# Editing a minibinder against a DUF234 domain-containing protein

The target is a DUF234 domain-containing protein from Thermococci.

Target sequence: MRFSMFSQKLTPREFIRKAIDEKLPRHVEGFIERLLAKAYGLRPVKVELPDLELDVALQGFKRLELVGEVKWRKGIKASEIHRIEEKLSRFKCKRVLVVPNERVLERKPDGIEVLTPWELLEIAEESLETSLT

Starting binder: PDYEMVLIRAFLKIIIAMLEGDKKKAMKLLKEARKMLKKYIKEDKDPSHKGFKKSMGEALDIIEDILDNA

Predicted structure:
Amino acid sequence: MRFSMFSQKLTPREFIRKAIDEKLPRHVEGFIERLLAKAYGLRPVKVELPDLELDVALQGFKRLELVGEVKWRKGIKASEIHRIEEKLSRFKCKRVLVVPNERVLERKPDGIEVLTPWELLEIAEESLETSLT
Amino acid sequence: PDYEMVLIRAFLKIIIAMLEGDKKKAMKLLKEARKMLKKYIKEDKDPSHKGFKKSMGEALDIIEDILDNA
């Protein structure tokens, strides 16, 4: 019997909840891009740069209109915020950073709009209402 | 209707409930998300949504367990 199994043993509910928490960041990225695309009438695109991946990239008629990153964890340090600012500064369009809440950020990013799940839900609900006559 | 947007809204309610410190508000959001997920999973037959629906089904199972034991 391994000692570490007892220190990490969880009830069935707690184990399932932990598994969802571990998976949630991957689901969030996909949902956020699709939400923003639908809400703003933009199209998700693949940015084909050899040294760069974007979590969110949305194109309008002929150009990128929105780029973004999703950081779904606690304690986002100023050095990481700087790297995000540097990464997104390569694009001349609206820039967003999606986080679970603003308190996870050590500082406010420059030139980037911060979105939380509460703002995202408002965006989704407003988009649905404008599609109703 | 935009069934994908409905699923996205339900997923956002789950996320907010997991982040919500108020137990009463979190339970309300979970009940709303349960209702939306149950309906949409049954009604949406688009095969391109299979992966999305699988993830939502897993979340639905946890929601049901939490609510049944609340």

All structures and binding outcomes here are computed predictions, not measurements.

## 1. Positions 6 and 36

Binder residues V6 in helix 1 and M36 in helix 2 make no steady target contact. What happens with V to I at position 6 and M to H at position 36?

Result: Predicted binding is improved, and this variant becomes the incumbent, the best design so far. I6 grazes target L128, while H36 has no steady partner. The longer isoleucine may extend the hydrophobic interface, though neither edit is tested alone.

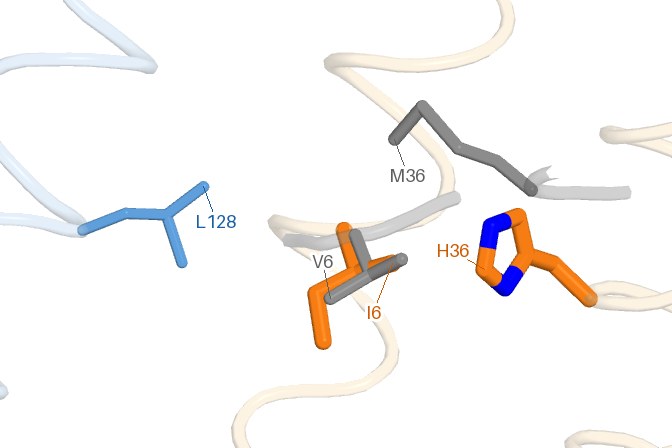
V6I and M36H with target L128; in close-ups, old side chains are gray, new ones orange and target residues blue. In every panel, a dashed line is a polar contact in that particular model; a bond that most other predictions lack is treated as absent in the text.

## 2. Positions 15 and 65

Binder I15 in helix 1 rests against target V28, W72 and P117, while D65 in helix 3 has no steady partner. What follows from I to V at position 15 and D to E at position 65?

Result: Computed binding goes up sharply, and both edits join the incumbent. V15 keeps only W72, and E65 brushes target K23. Binder K13 gains a salt bridge to target E125, and binder M18 meets target I16. Smaller valine may let the helix settle, and longer glutamate may reach toward the positive lysine, but their contributions cannot be separated.

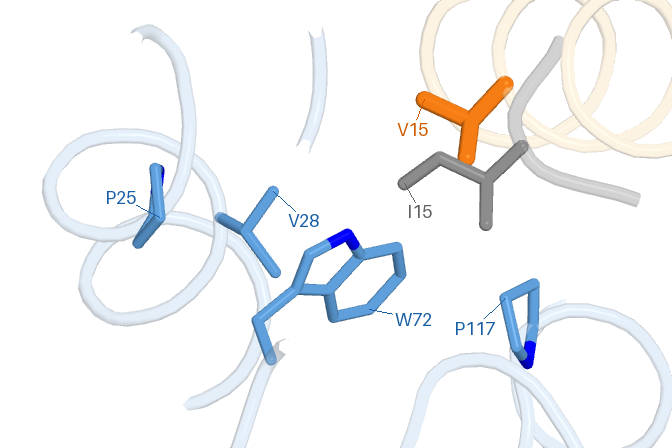
I15V with target P25, V28, W72 and P117.

## 3. Positions 13 and 62

Binder K13 touches target L121 and pairs with E125; binder I62 in helix 3 lies against target K23 and L24. How do K to E at position 13 and I to V at position 62 fare?

Result: Predicted binding is essentially unchanged, so the incumbent stays. V62 keeps the same partners. Binder E13 still touches L121 but puts a negative charge near E125, suggesting that this salt bridge is dispensable.

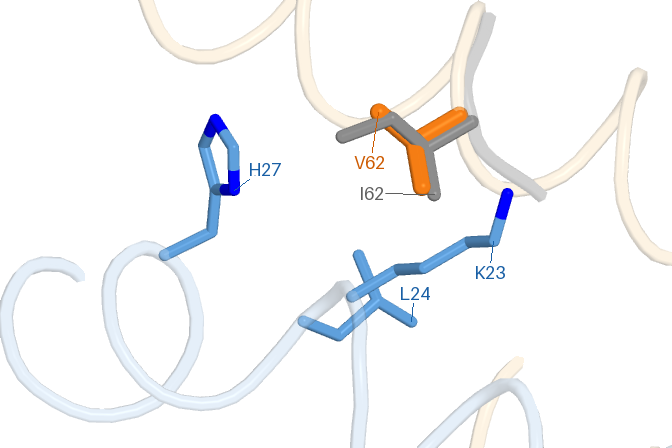
I62V with target K23, L24 and H27.

## 4. Positions 4 and 8

In helix 1, binder E4 forms salt bridges with target R34 and K38, and I8 nestles against target F31, R34 and L35. What comes of E to Q at position 4 and I to L at position 8?

Result: The variant performs about like the incumbent in silico and is not kept. Q4 hydrogen-bonds to R34 and touches K38, while L8 preserves isoleucine's partners. A neutral polar group apparently can stand in for the acid.

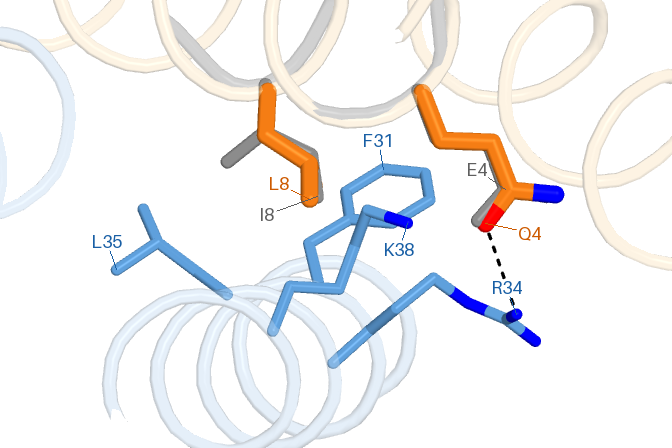
I8L and E4Q with target F31, R34, L35 and K38.

## 5. Positions 4 and 58

Binder E4 pairs with target R34 and K38, and E58 in helix 3 hydrogen-bonds to target H27. What about E to K at position 4 with E to F at position 58?

Result: Predicted binding is reduced, and the incumbent stands. K4 brings a positive charge close to R34, while F58 touches H27 without the hydrogen bond. Since glutamine is tolerated at position 4, repulsion is a likelier cause than the missing salt bridges, although F58 may contribute.

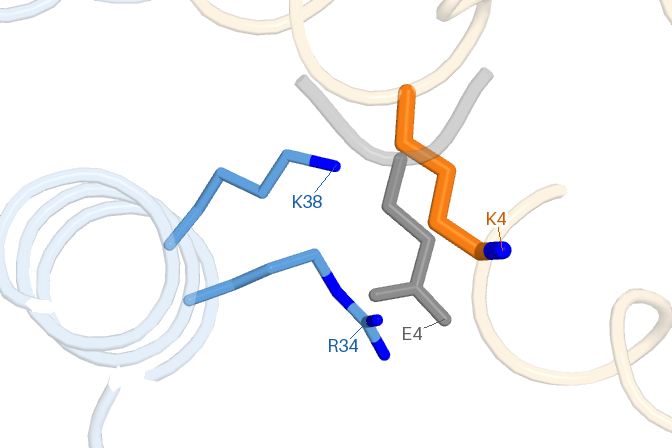
E4K with target R34 and K38.

## 6. Positions 18 and 20

Late in helix 1, binder M18 contacts target I16 and I20, and binder E20 leans on target W118. How does the design respond to M to K at position 18 and E to S at position 20?

Result: The variant is predicted to bind far more weakly and is dropped. The binder shifts, K18 forms a salt bridge with target D21, and S20 has no steady contact. The new charge pair probably cannot replace the lost nonpolar packing.

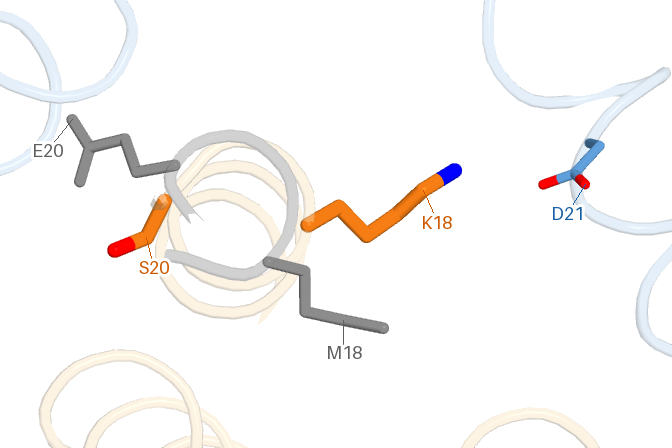
M18K and E20S with target D21, the old binder laid onto the new pose.

## 7. Positions 6 and 65

Binder I6 rests on target L128, and E65 only skims target K23. What if both revert, with I to V at position 6 and E to D at position 65?

Result: Computed binding goes down steeply, so the incumbent keeps I6 and E65. V6 still reaches L128, D65 has no steady partner, and binder E58 and A59 lose their packing against target H27. These small local changes hardly explain so large a drop, but V15 and H36 evidently do not sustain the earlier gains by themselves.

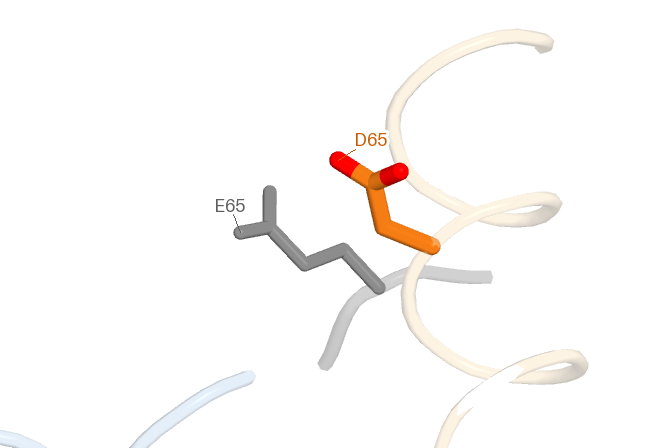
E65D, the old binder laid onto the new pose, with no target residue close enough to draw.

## 8. Positions 56 and 66

In helix 3, binder M56 touches target F31, and I66 sits against target I16 and A19. What is the effect of M to I at position 56 and I to Y at position 66?

Result: The variant badly underperforms the incumbent in silico and is set aside. The binder moves, leaving I56 on target P12 and Y66 on target I20. The bulky tyrosine may not fit isoleucine's place, or branched I56 may suit F31 less than flexible methionine does.

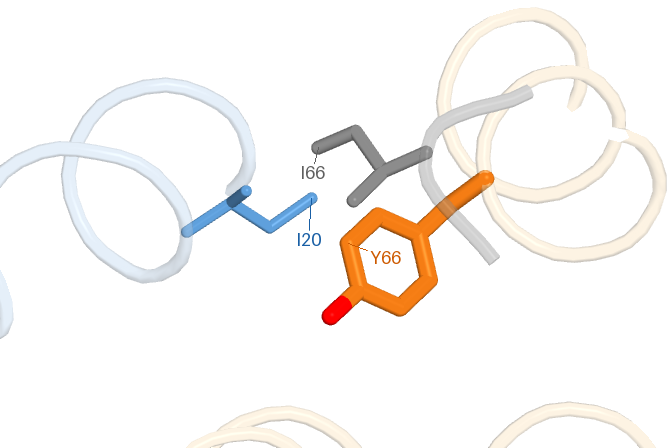
I66Y with target I20, the old binder laid onto the new pose.

## 9. Positions 8 and 19

Binder I8 contacts target F31, R34 and L35. Binder L19 in helix 1 touches target W118 and makes a backbone hydrogen bond to target R13. Where do I to L at position 8 and L to I at position 19 lead?

Result: Predicted binding is greatly reduced, and neither edit is kept. In a shifted pose, L8 retains F31 and L35, while I19 merely grazes target P100, N101 and R103. Because L8 is tolerated in variant 4, suspicion falls on I19, whose branching next to the backbone may fit poorly.

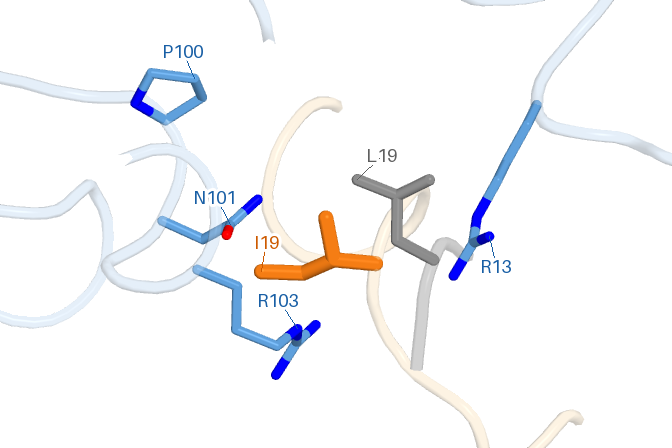
L19I with target R13, P100, N101 and R103, the old binder laid onto the new pose.

## 10. Positions 58 and 65

Binder E58 hydrogen-bonds to target H27, and E65 lightly touches target K23. What happens with E to D at position 58 and E to Q at position 65?

Result: Computed binding holds about level, and the incumbent remains. D58 only brushes H27, and Q65 has no steady contact. Neither that hydrogen bond nor a negative charge at position 65 seems essential.

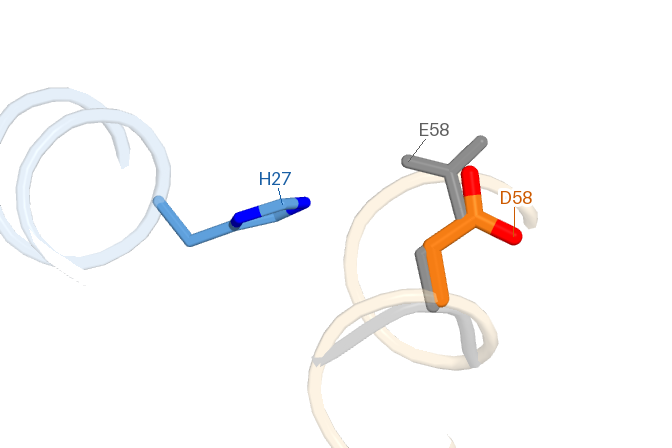
E58D with target H27.

## 11. Positions 15 and 66

Binder V15 touches target W72, and I66 lies on target I16 and A19. How do V to M at position 15 and I to V at position 66 fare?

Result: The pair is predicted to impair binding severely and is discarded. The binder changes position, M15 skims target V28 and W72, and V66 has no steady partner. Methionine may crowd helix 1, valine may be too short to anchor helix 3, or both.

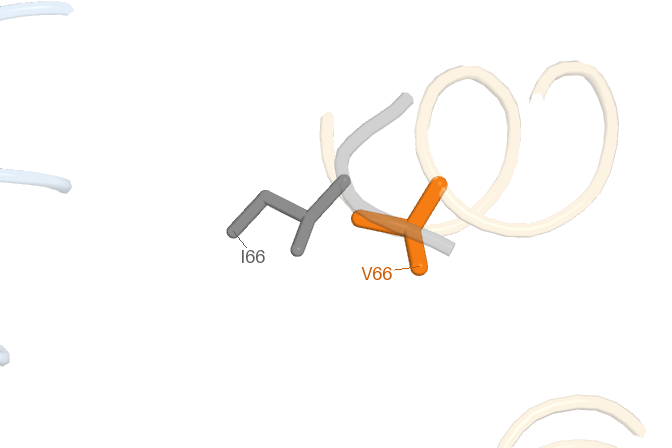
I66V, the old binder laid onto the new pose, with no target residue close enough to draw.

## 12. Positions 13 and 66

Binder K13 contacts target L121 and E125, while I66 covers target I16 and A19. What follows from K to L at position 13 and I to D at position 66?

Result: Computed binding goes far down, leaving the incumbent in place. The pose changes, with L13 still on L121 and D66 now against target R13. Since variant 3 tolerates losing binder K13, the likelier cause is placing an acid at a hydrophobic site.

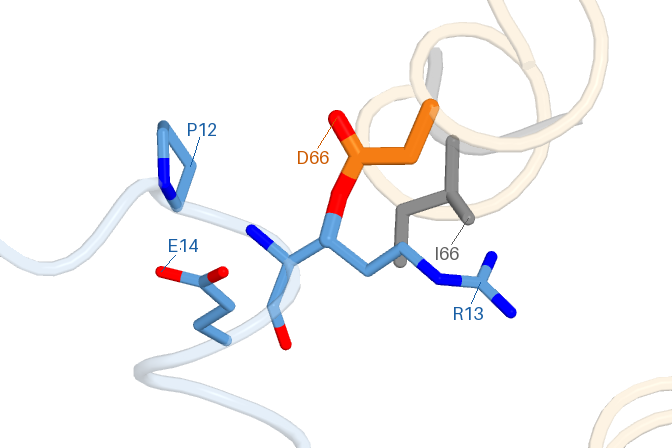
I66D with target P12, R13 and E14, the old binder laid onto the new pose.

## 13. Positions 59 and 70

Binder A59 in helix 3 fits against target H27 and F31, and the terminal A70 touches target F15 and I16. What comes of A to D at position 59 and A to S at position 70?

Result: The variant is predicted to bind more weakly and is not adopted. Both residues keep their partners. D59 adds a hydrogen bond to H27, while binder E58 loses its own. The cost may come from putting polar groups against nonpolar surfaces.

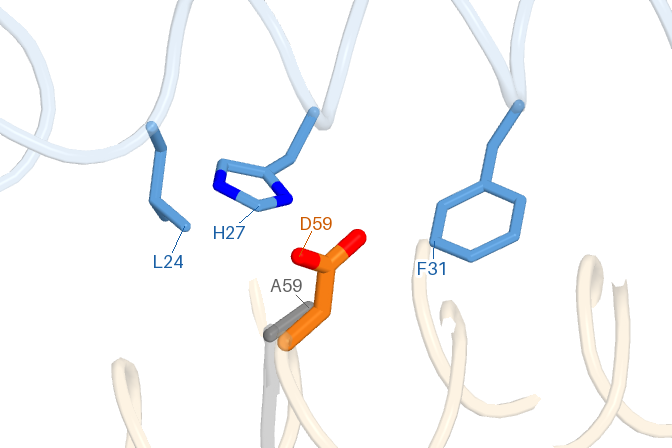
A59D with target L24, H27 and F31.

## 14. Positions 13 and 18

Binder K13 touches target L121 and pairs with E125, and M18 rests on target I16 and I20. What about K to R at position 13 with M to L at position 18?

Result: Predicted binding is about unchanged, so the incumbent carries on. Binder R13 keeps L121 without the salt bridge, and binder R9 also loses its bridge to E125. L18 retains methionine's partners, suggesting that nonpolar packing matters more here than those charge pairs.

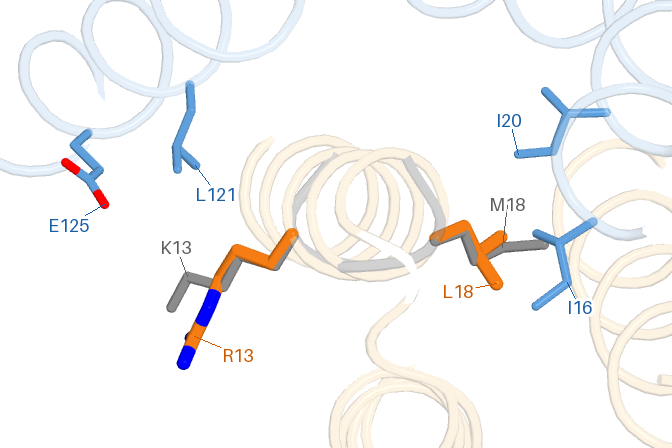
M18L and K13R with target I16, I20, L121 and E125.

## 15. Positions 59 and 65

Binder A59 lies against target H27 and F31, and E65 grazes target K23. What is the effect of A to R at position 59 and E to M at position 65?

Result: This variant underperforms in silico and is dropped. R59 keeps both partners and hydrogen-bonds to the backbone of H27, while M65 has no steady contact. As with D59, an added hydrogen bond brings no net gain. The site may prefer a small nonpolar residue, though M65 could share the blame.

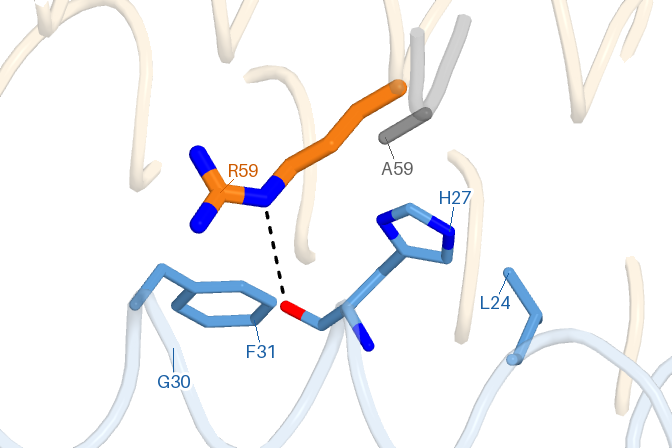
A59R with target L24, H27, G30 and F31.

## 16. Positions 11 and 58

Binder F11 in helix 1 sits against target V28 and F31, and E58 hydrogen-bonds to target H27. Where do F to I at position 11 and E to A at position 58 lead?

Result: Predicted binding is reduced, and the incumbent stays. I11 keeps only F31, A58 scarcely reaches H27, and binder S55 and A59 lose contact with F31. Given that shortening position 58 is tolerated in variant 10, losing the aromatic ring is the likelier cause.

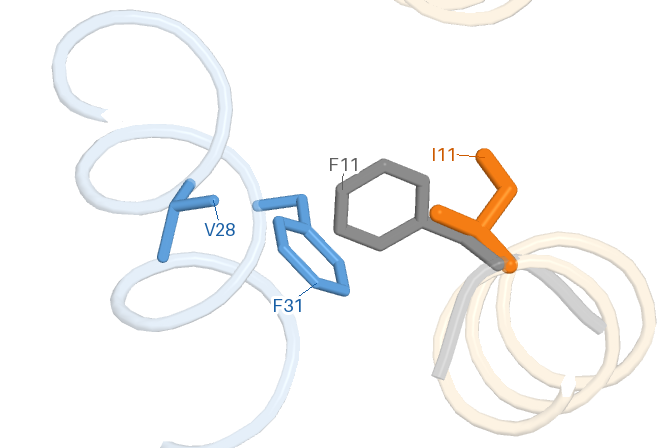
F11I with target V28 and F31.

## 17. Positions 11 and 55

Binder F11 contacts target V28 and F31, and S55 in helix 3 also touches F31. What happens with F to W at position 11 and S to W at position 55?

Result: The edits are predicted to impair binding greatly and are not kept. W11 reaches target L24, V28, F31, I32 and W72, and W55 meets L24. However, the binder shifts, and its M5 and I6 lose target L128. The large rings probably gain local contact at the expense of the overall fit.

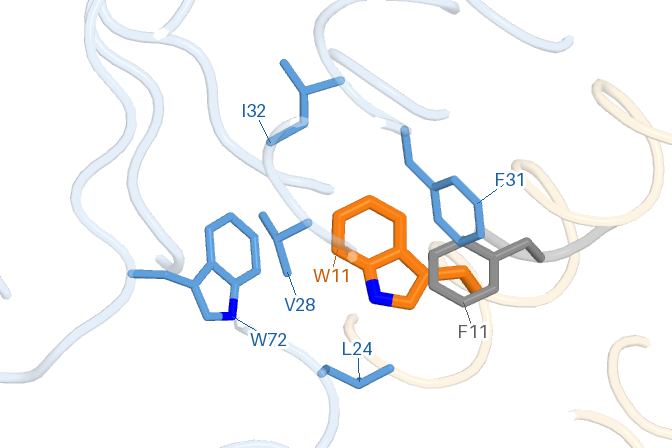
F11W with target L24, V28, F31, I32 and W72.

## What this target wants from a binder

The best design is variant 2, carrying V6I, M36H, I15V and D65E. It is predicted to bind far more tightly than the starting binder, with a confidently modelled interface.

Final binder: PDYEMILIRAFLKIVIAMLEGDKKKAMKLLKEARKHLKKYIKEDKDPSHKGFKKSMGEALDIIEEILDNA

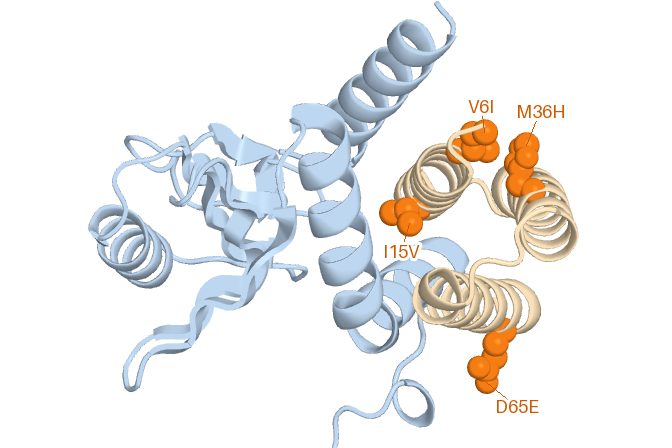
The whole final complex, with the target pale blue, the binder pale orange and side chains that differ from the start as orange spheres.

Because edits come in pairs, preferences at single positions are inferences. The predictions favor a well-fitted hydrophobic face on helix 1. Binder M5, I6, I8, L12 and I16 cover a surface that includes target L35, P117, L121 and L128. Phenylalanine suits position 11 against target V28 and F31, compact valine suits 15 against W72, and leucine suits 19 against W118. Methionine or leucine serves at 18, beside target I16 and I20.

On helix 3, the predictions favor small residues at 55 and 59, methionine at 56, isoleucine or valine at 62, and isoleucine at 66, where every replacement tried accompanies a shifted pose and a large predicted loss.

Polar positions allow more freedom: glutamate or glutamine at 4 and 65, glutamate or aspartate at 58, and either charge at 13. The predictions disfavor a positive charge facing target R34 and K38, charged residues at 18, 59 or 66, tryptophans at 11 and 55 together, and reverting positions 6 and 65 together. New hydrogen bonds or salt bridges do not appear to make up for disturbed hydrophobic packing.